Design review: a minibinder for the methyltransferase TehB

The target is the bacterial putative S-adenosyl-L-methionine-dependent methyltransferase TehB.

Target sequence: MKPVDWDKRYKEGFYRQTKEAHPLLQQFWHKIPRGNVIDIAMGSGRNALFLSERGYSVCGLDRSSEALKIARQATVEKNRSIFLIRGDAGSLPFKTSSASGVIIFYFLLRDIMEEIIGLLKTGGVLVYETFLKRQNTIDQYRNPDFLLEDGELLSYFKNLELLFYEETILAIDGKQKATARFVGRKRC

Starting binder sequence: MKLLIDYKIGSLNVEIEIEIDPEGHVEDFSISVEFESEEEFEKYKNELIKALEELKKMVPIDDE

In silico complex, binder last:
């Protein structure tokens, strides 16, 4: 049995996590009004850096010190400035009506859906993508409590102006992922 | 709640620590700026102030 190469795994994870923004954000970033964006469960910062490069002021929230360390290293490499906030999404530290955009990728906490809407300014845009229960037909079984039912994301955000919605299976980061993909704007 | 915020601008490394009570009031606030020289700090000072003003719009920073 070969010993685990932690350096290699860390570097491989780092490269994957610092790659391009997720396709949904690449397609719809320009719908987000200029200003402040909150990245909830930011991870290594791939989406936050993408937006920072396009002139947005980004606050990224994550509970993982390791994710934030990777994100910080990526901001140095790309010479970008992002507020990196360590915190739990169950207790969001943001003022209401403060953000031109909120982005959430591969994170689900049902208790904060109304709070997410409250973070948006009028005209602000939510970009949200995460797993459907359908993912359990593709790969390893996941706890269904962390997977969306079909149509569930639409129901939470039915009062936003719908800009895009899709439930589909795509290859992302070398894996087949069944996700709901939502983009909506807070009306006046 | 305790918020730990990292921010880097130029050669300045900024750490912000905010303690917020359950009602949303700031109980404690500290900011630490690490820099290579006073000249480097003066070079980025105005950009840092502007960034902190943007952060204040989104996150409680001062005692109200």
């Amino acid at each position: 049995m070969k010993p685990v190469d932690w350096d290699k795994r860390y570097k491989e994870g780092f490269y994957r996590q610092t790659k391009e923004a997720h396709p949904l954000l690449q397609q719809f970033w320009h719908k987000i009004p200029r200003g402040n964006v909150i990245d909830i469960a930011m991870g290594s910062g791939r989406n936050a850096l993408f937006l920072s490069e396009r002139g947005y002021s980004v606050c990224g929230l994550d509970r993982s010190s390791e994710a934030l360390k990777i994100a910080r290293q990526a901001t140095v490499e790309k010479n970008r400035s992002i507020f990196l906030i360590r915190g739990d999404a169950g207790s969001l530290p943001f003022k209401t009506s403060s953000a031109s955009g909120v982005i959430i990728f591969y994170f689900l906490l049902r208790d904060i859906m109304e709070e997410i809407i409250g973070l948006l300014k009028t005209g602000g845009v939510l970009v949200y993508e995460t797993f459907l229960k359908r993912q359990n037909t593709i790969d390893q079984y996941r706890n269904p409590d962390f997977l969306l039912e079909d149509g569930e994301l639409l129901s939470y955000f039915k009062n936003l102006e719908l800009l895009f919605y899709e439930e589909t299976i795509l290859a992302i980061d070398g894996k087949q992922k069944a996700t709901a993909r939502f983009v909506g704007r807070k009306r006046c | 709640m305790k918020l730990l915020i990292d921010y880097k601008i130029g050669s300045l490394n900024v750490e912000i620590e905010i303690e917020i009570d359950p009602e949303g009031h700031v109980e404690d606030f500290s900011i630490s700026v690490e820099f290579e020289s006073e000249e480097e700090f003066e070079k980025y000072k105005n950009e840092l102030i502007k960034a902190l003003e943007e952060l204040k719009k989104m996150v409680p920073i001062d005692d109200e």

All structures and binding effects described here are computed predictions, not laboratory measurements.

1. The first candidate changes Leu55 to Trp and Lys57 to Asp in the binder's helix. Leu55 packs against target Phe83, while Lys57 only grazes target Lys95 and Ser98. Following these edits, the binder is predicted to bind far more weakly, and the starting design remains the current lead. No reliable bound arrangement emerges. Tryptophan may be too bulky beside Phe83, though the charge reversal could also contribute.

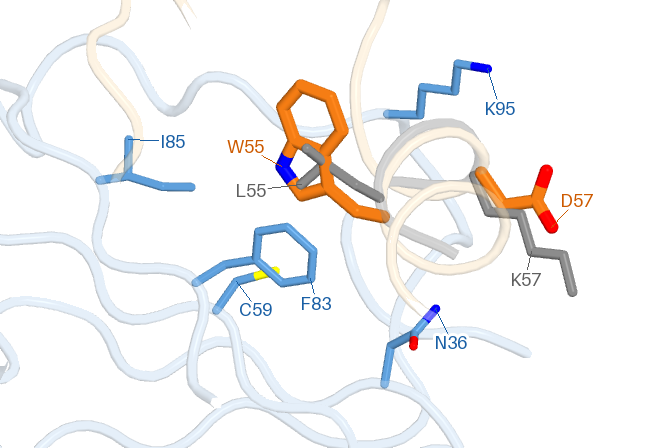
Leu55 to Trp and Lys57 to Asp near target Phe83 and Lys95, with old side chains gray, new ones orange and target residues blue. In every panel, a dashed line is a polar contact in that particular model; the discussion ignores those that don't recur across predictions.

2. Next come Ile5 to Phe and Lys56 to Asn. Ile5, in the binder's first strand, rests on target Phe83 and Ile85, and Lys56 makes a backbone hydrogen bond to target Lys95. Predicted affinity is sharply reduced, and both edits are dropped. The binder's placement becomes uncertain. Crowding by the new ring is the likelier cause, since asparagine can still supply a backbone bond.

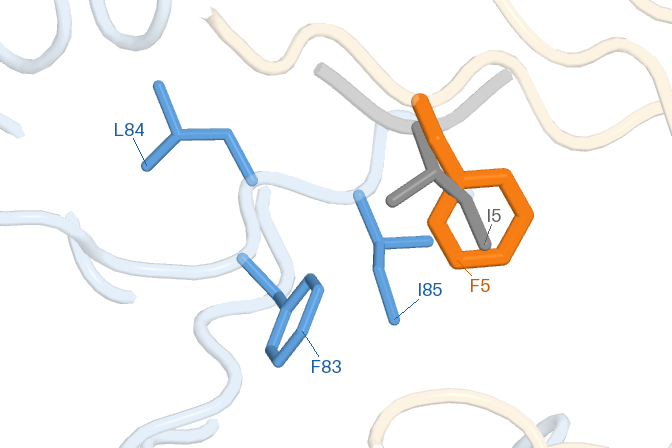
Ile5 to Phe beside target Phe83, Leu84 and Ile85.

3. This candidate combines Leu4 to Tyr, Glu54 to Ile and Pro60 to Lys. Leu4 packs and pairs backbones with target Arg86. Helical Glu54 brushes target Asn36, and loop residue Pro60 brushes target Pro93 and Lys95. With these edits, the binder likely ranks above the current lead, and replaces it. Tyr4 keeps the Arg86 contacts, and Ile54 packs on target Phe83. Lys60 lies along target Pro93, Phe94 and Lys95, hydrogen bonding to the backbones of Leu92 and Pro93. Both the added hydrophobic contact and the backbone NH that proline lacks could help.

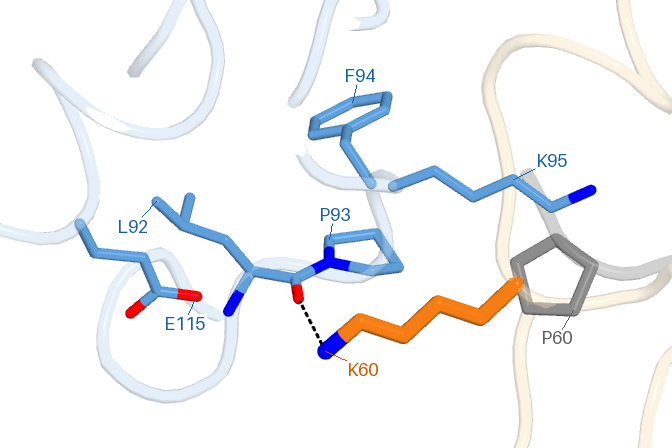
Pro60 to Lys along target Leu92, Pro93, Phe94 and Lys95.

4. The edits are Asp6 to Gly in the first strand and Val59 to Arg in the loop after the helix. Asp6 forms a salt bridge with target Arg72 and packs and pairs backbones with target Leu84. Val59 sits on target Phe94. The resulting binder is expected to bind much more weakly and is set aside. It has no dependable docked position. Glycine removes the salt bridge and may loosen the strand, while arginine puts charge against a hydrophobic ring; either could be responsible.

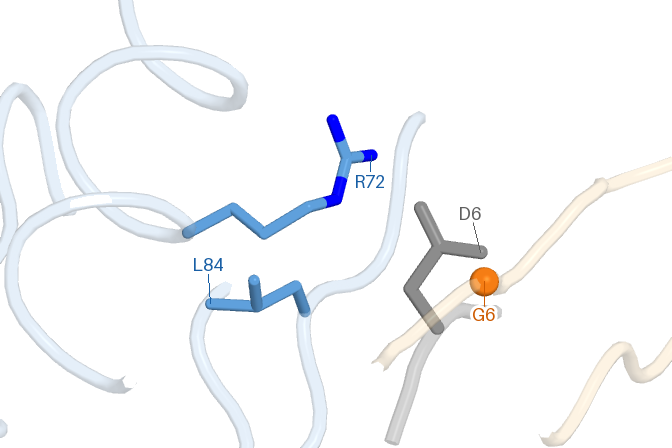
Asp6 to Gly, overlaid on the earlier design's pose, with target Arg72 and Leu84.

5. This candidate makes Leu3 to Phe, Ile5 to Val, Lys8 to Arg and Lys56 to Asn. On the target, Leu3 touches Pro93, Ile5 touches Phe83 and Ile85, Lys8 meets Val76 and Ser81, and Lys56 bonds to Lys95. Computed affinity is essentially unchanged, so the current lead stays. Phe3 also reaches target Ile85 and Gly87, Arg8 adds bonds to the backbones of target Thr75 and Arg80, and Val5 and Asn56 preserve the old contacts. Small losses at binder Met58 and Lys60 may offset the gains. Tolerance of Asn56 here points to Phe5 as the problem in candidate 2.

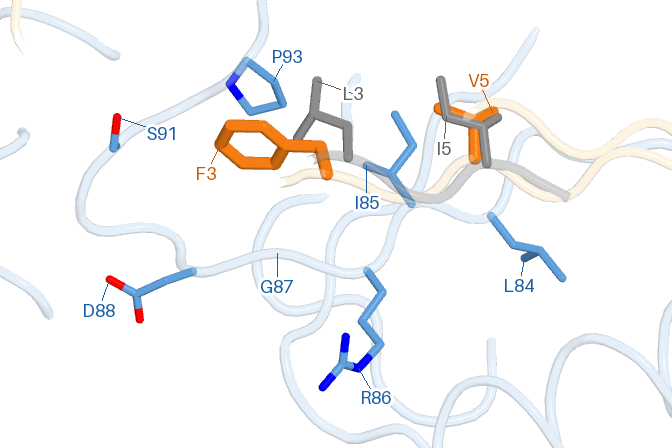
Leu3 to Phe and Ile5 to Val near target Ile85, Gly87 and Pro93.

6. Lys8 to Arg is now paired with Met58 to Val. Lys8 packs on target Val76 and makes a backbone bond to Ser81. Met58, at the helix end, packs among target Asn36, Ile38, Cys59, Ser98 and Ala99 and bonds backbones with Lys95. This binder likely outranks the current lead, and both edits carry forward. Arg8 retains lysine's contacts, while Val58 trades Ser98 and Ala99 for target Phe94. A compact side chain may seat better here, although neither edit is tested alone.

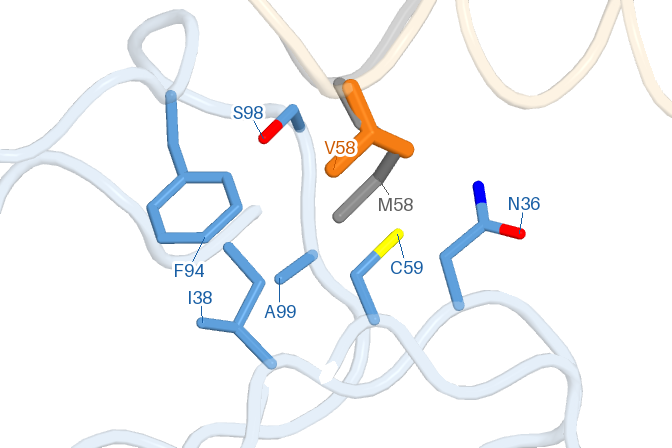
Met58 to Val among target Asn36, Ile38, Cys59 and Phe94.

7. The first strand receives Leu3 to Asp, Tyr7 to Leu and Arg8 to Ile. Leu3 covers target Pro93, Tyr7 spans target Ser81, Ile82 and Phe83, and Arg8 meets target Val76 and Ser81. Following these edits, modelled binding is far weaker, and none is kept. No convincing complex forms. Placing charge on a hydrophobic contact, removing a ring and losing a long polar side chain are all plausible causes.

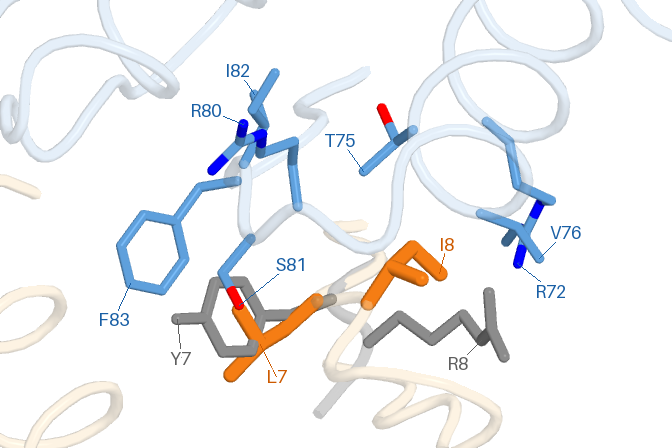
Arg8 to Ile and Tyr7 to Leu near target Val76, Ser81, Ile82 and Phe83.

8. A single edit, Tyr4 to Leu, restores the starting residue. Tyr4 packs against target Arg86 and pairs with its backbone. Expected affinity stays about the same, and the current lead keeps tyrosine. Leu4 holds the backbone bond without the packing; elsewhere, binder Arg8 gains a bond to target Asn79 and Ile54 leaves target Phe83. Strand pairing seems to matter more here than the ring.

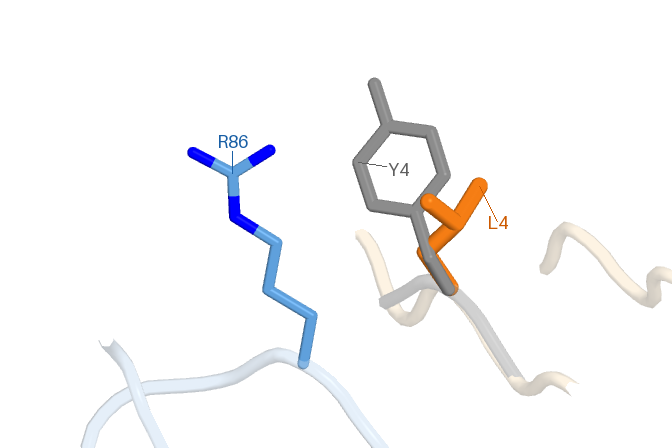
Tyr4 to Leu beside target Arg86.

9. Leu3 to Val shortens the binder side chain lying on target Pro93. With this edit, the binder likely ranks alongside the current lead, and Leu3 stays. Valine still packs on Pro93. Together with the phenylalanine in candidate 5, this suggests a hydrophobic contact that accepts a range of sizes.

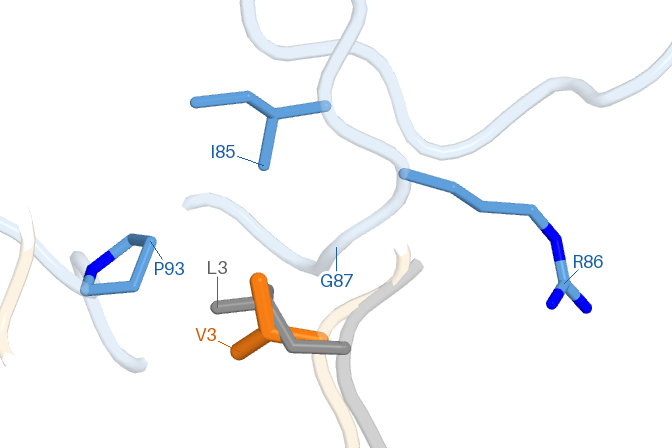
Leu3 to Val near target Ile85 and Pro93.

10. Ile20 to Tyr alters a position in the binder's second strand that has no consistent contact with the target. The edited binder is predicted to bind more strongly and becomes the current lead. Tyr20 only skims target Pro93, so the contacts do not explain the gain. The ring might instead support the binder's own fold.

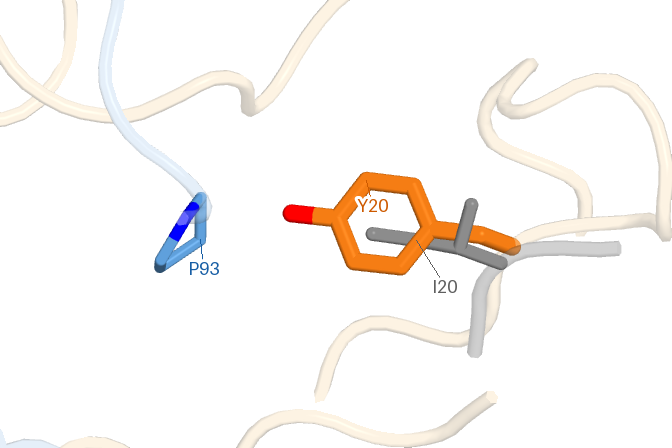
Ile20 to Tyr near target Pro93.

11. Tyr7 to Phe removes the hydroxyl from a binder ring that touches target Ser81, Ile82 and Phe83. Predicted affinity is effectively unchanged, and the edit is not adopted. Phe7 contacts only Phe83, while binder Ile5 and Val58 lose their packing on target Phe83 and Phe94, respectively. The hydroxyl appears dispensable as long as the ring remains.

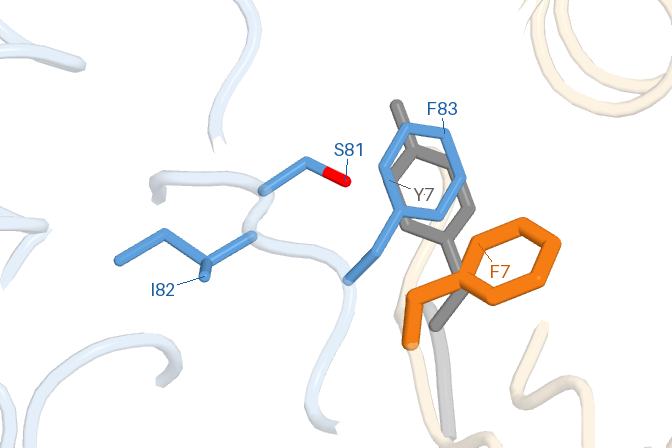
Tyr7 to Phe beside target Ser81, Ile82 and Phe83.

12. Tyr7 to Phe returns with Asn13 to Tyr, Asp28 to Ser and Asp63 to Asn. Tyr7 lies across target Ser81 to Phe83, and Asn13, in the second strand, hydrogen bonds to target Arg72. Neither aspartate has a lasting target contact. With these edits, the binder likely ranks above the current lead, and all are carried forward. Phe7 again touches only Phe83, Tyr13 both bonds to and packs on Arg72, and Ser28 and Asn63 stay off the interface. A ring against arginine is often favorable, but the removal of negative charge may also contribute, and Tyr13 is not tested alone.

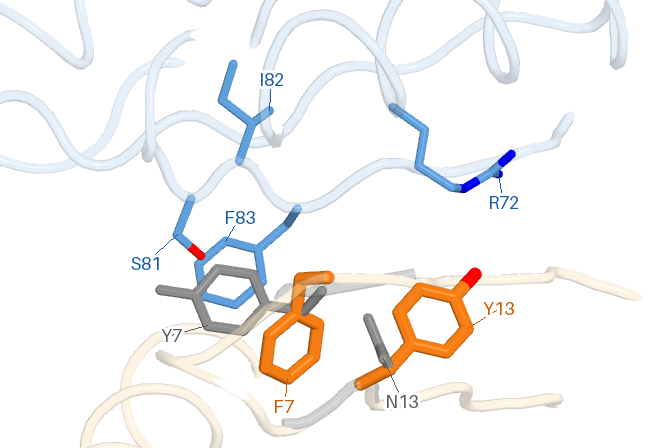
Tyr7 to Phe and Asn13 to Tyr with target Phe83 and Arg72.

13. This candidate makes Asp6 to Glu, Ile54 to Glu and Val58 to Ile. On the target, Asp6 engages Arg72 and Leu84, Ile54 packs on Phe83, and Val58 sits among Asn36, Ile38 and Cys59. Following these edits, the binder is expected to bind more weakly, and the current lead stands. Glu6 keeps aspartate's contacts, but binder Tyr13 loses its bond to Arg72. Glu54 still touches Phe83 and bonds to target Ser57, and Ile58 adds target Phe94. Charge beside Phe83 or extra bulk at binder position 58 may outweigh these additions.

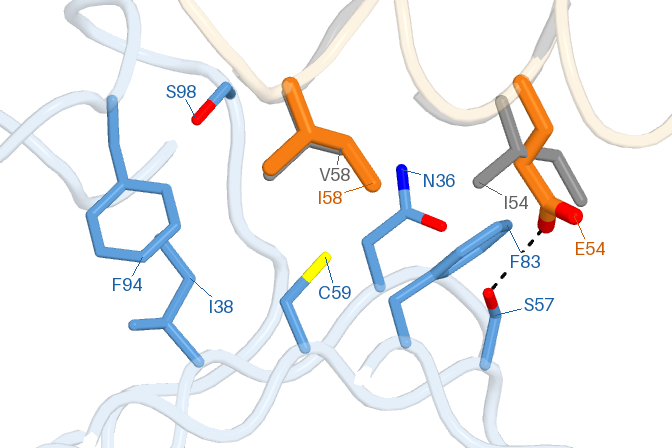
Val58 to Ile and Ile54 to Glu near target Ile38, Ser57, Phe83 and Phe94.

14. Ala51 to Lys lengthens a side chain in the binder's helix that packs on target Phe83. Modelled affinity is about the same, so alanine is retained. Lys51 keeps that packing and adds a hydrogen bond to target Ser81. Such a bond may do little more than replace one with water.

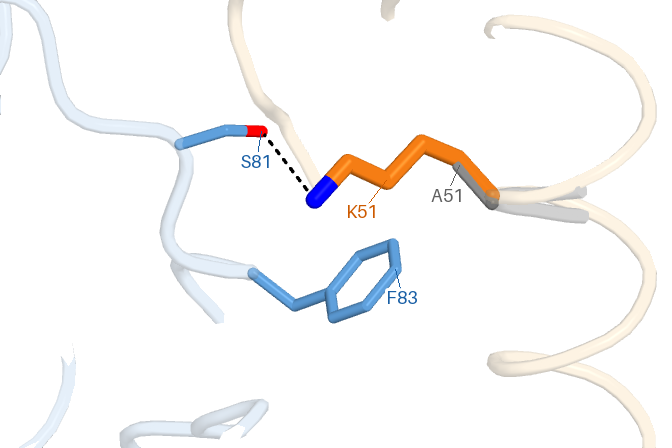
Ala51 to Lys beside target Ser81 and Phe83.

15. The edits are Leu3 to Lys, Arg8 to His, Ala51 to Glu and Lys60 to Tyr. On the target, Leu3 covers Ile85 and Pro93, Arg8 engages Thr75, Val76, Asn79 and Ser81, Ala51 touches Phe83, and Lys60 follows Pro93 and Phe94. This binder likely ranks far below the current lead and is discarded. Lys3 leaves Ile85 for target Gly87 and Ser91, His8 loses the Thr75 and Asn79 bonds, and Glu51 stays on Phe83. Tyr60 keeps its backbone bond to Pro93 but no longer packs there, and binder Asp62 loses its salt bridge to target Lys95. The cost may be spread across these changes.

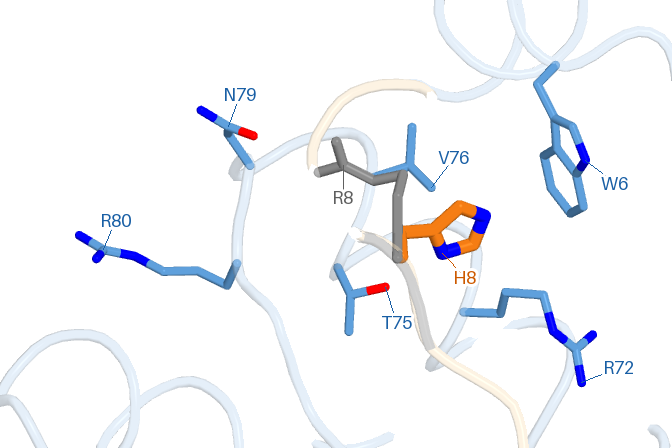
Arg8 to His near target Thr75, Val76 and Asn79.

16. Asp6 to Glu is now made alone, at the binder residue that forms a salt bridge with target Arg72 and pairs with Leu84. The binder is predicted to bind about as strongly as before, and Asp6 stays. Glu6 preserves those contacts, although binder Tyr13 disengages from Arg72. Either acid seems adequate, and Tyr13's contact may not be essential. The decline in candidate 13 therefore more likely involves binder position 54 or 58.

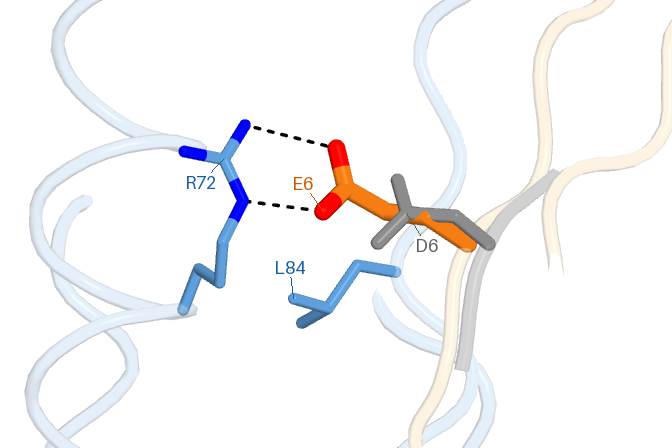
Asp6 to Glu with target Arg72 and Leu84.

17. This candidate combines Leu3 to Glu, Lys57 to Tyr and Lys60 to Leu. Leu3 packs on target Ile85 and Pro93, Lys57 grazes target Lys95 and Ser98, and Lys60 lies along target Pro93 and Phe94. Computed affinity is greatly reduced, and the current lead is retained. Glu3 loses Ile85, Tyr57 packs on target Ser98 and Lys121, and Leu60 keeps lysine's contacts while adding Lys95. Charge at binder position 3 is again a suspect, though it never appears without other edits.

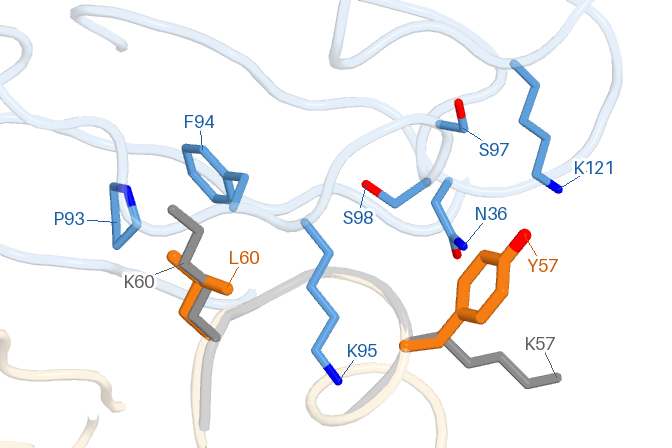
Lys60 to Leu and Lys57 to Tyr near target Pro93, Phe94, Ser98 and Lys121.

The best design overall is candidate 12, which accumulates the edits of candidates 3, 6 and 10. It is predicted to bind far better than the starting design, with a confidently modelled interface.

Final binder sequence: MKLYIDFRIGSLYVEIEIEYDPEGHVESFSISVEFESEEEFEKYKNELIKALEILKKVVKIDNE

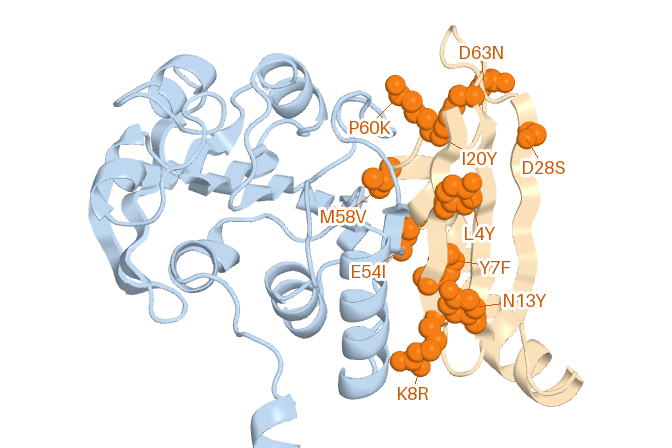
The final complex, with the target pale blue, the binder pale orange and side chains that differ from the start shown as orange spheres.

For this target, the predictions favor a binder strand that pairs through positions 4 and 6 with the backbones of target Arg86 and Leu84. They favor an uncharged hydrophobic residue at binder position 3, a branched aliphatic one at 5 and an aromatic ring at 7, covering target Pro93, Ile85 and Phe83. On the strand's other face, an acid at binder position 6 suits target Arg72, and arginine or lysine at 8 suits the area around target Val76. Tyr13 and Tyr20 are worth keeping, though the reasons are less certain.

In the binder's helix and following loop, the predictions favor Ile54 and Leu55 against target Phe83, a compact Val58 near target Ile38 and Cys59, and Val59 on target Phe94. Binder Lys60 supplies a backbone bond to target Pro93, and Asp62 complements target Lys95.

The changes to avoid are charge at binder positions 3 or 59, large rings at 5 or 55, glycine at 6, and loss of the basic residues at 8, 57 or 60. Each appears only alongside other edits in the large predicted losses, so these cautions are inferences. Extra contacts alone do not reliably improve predicted binding.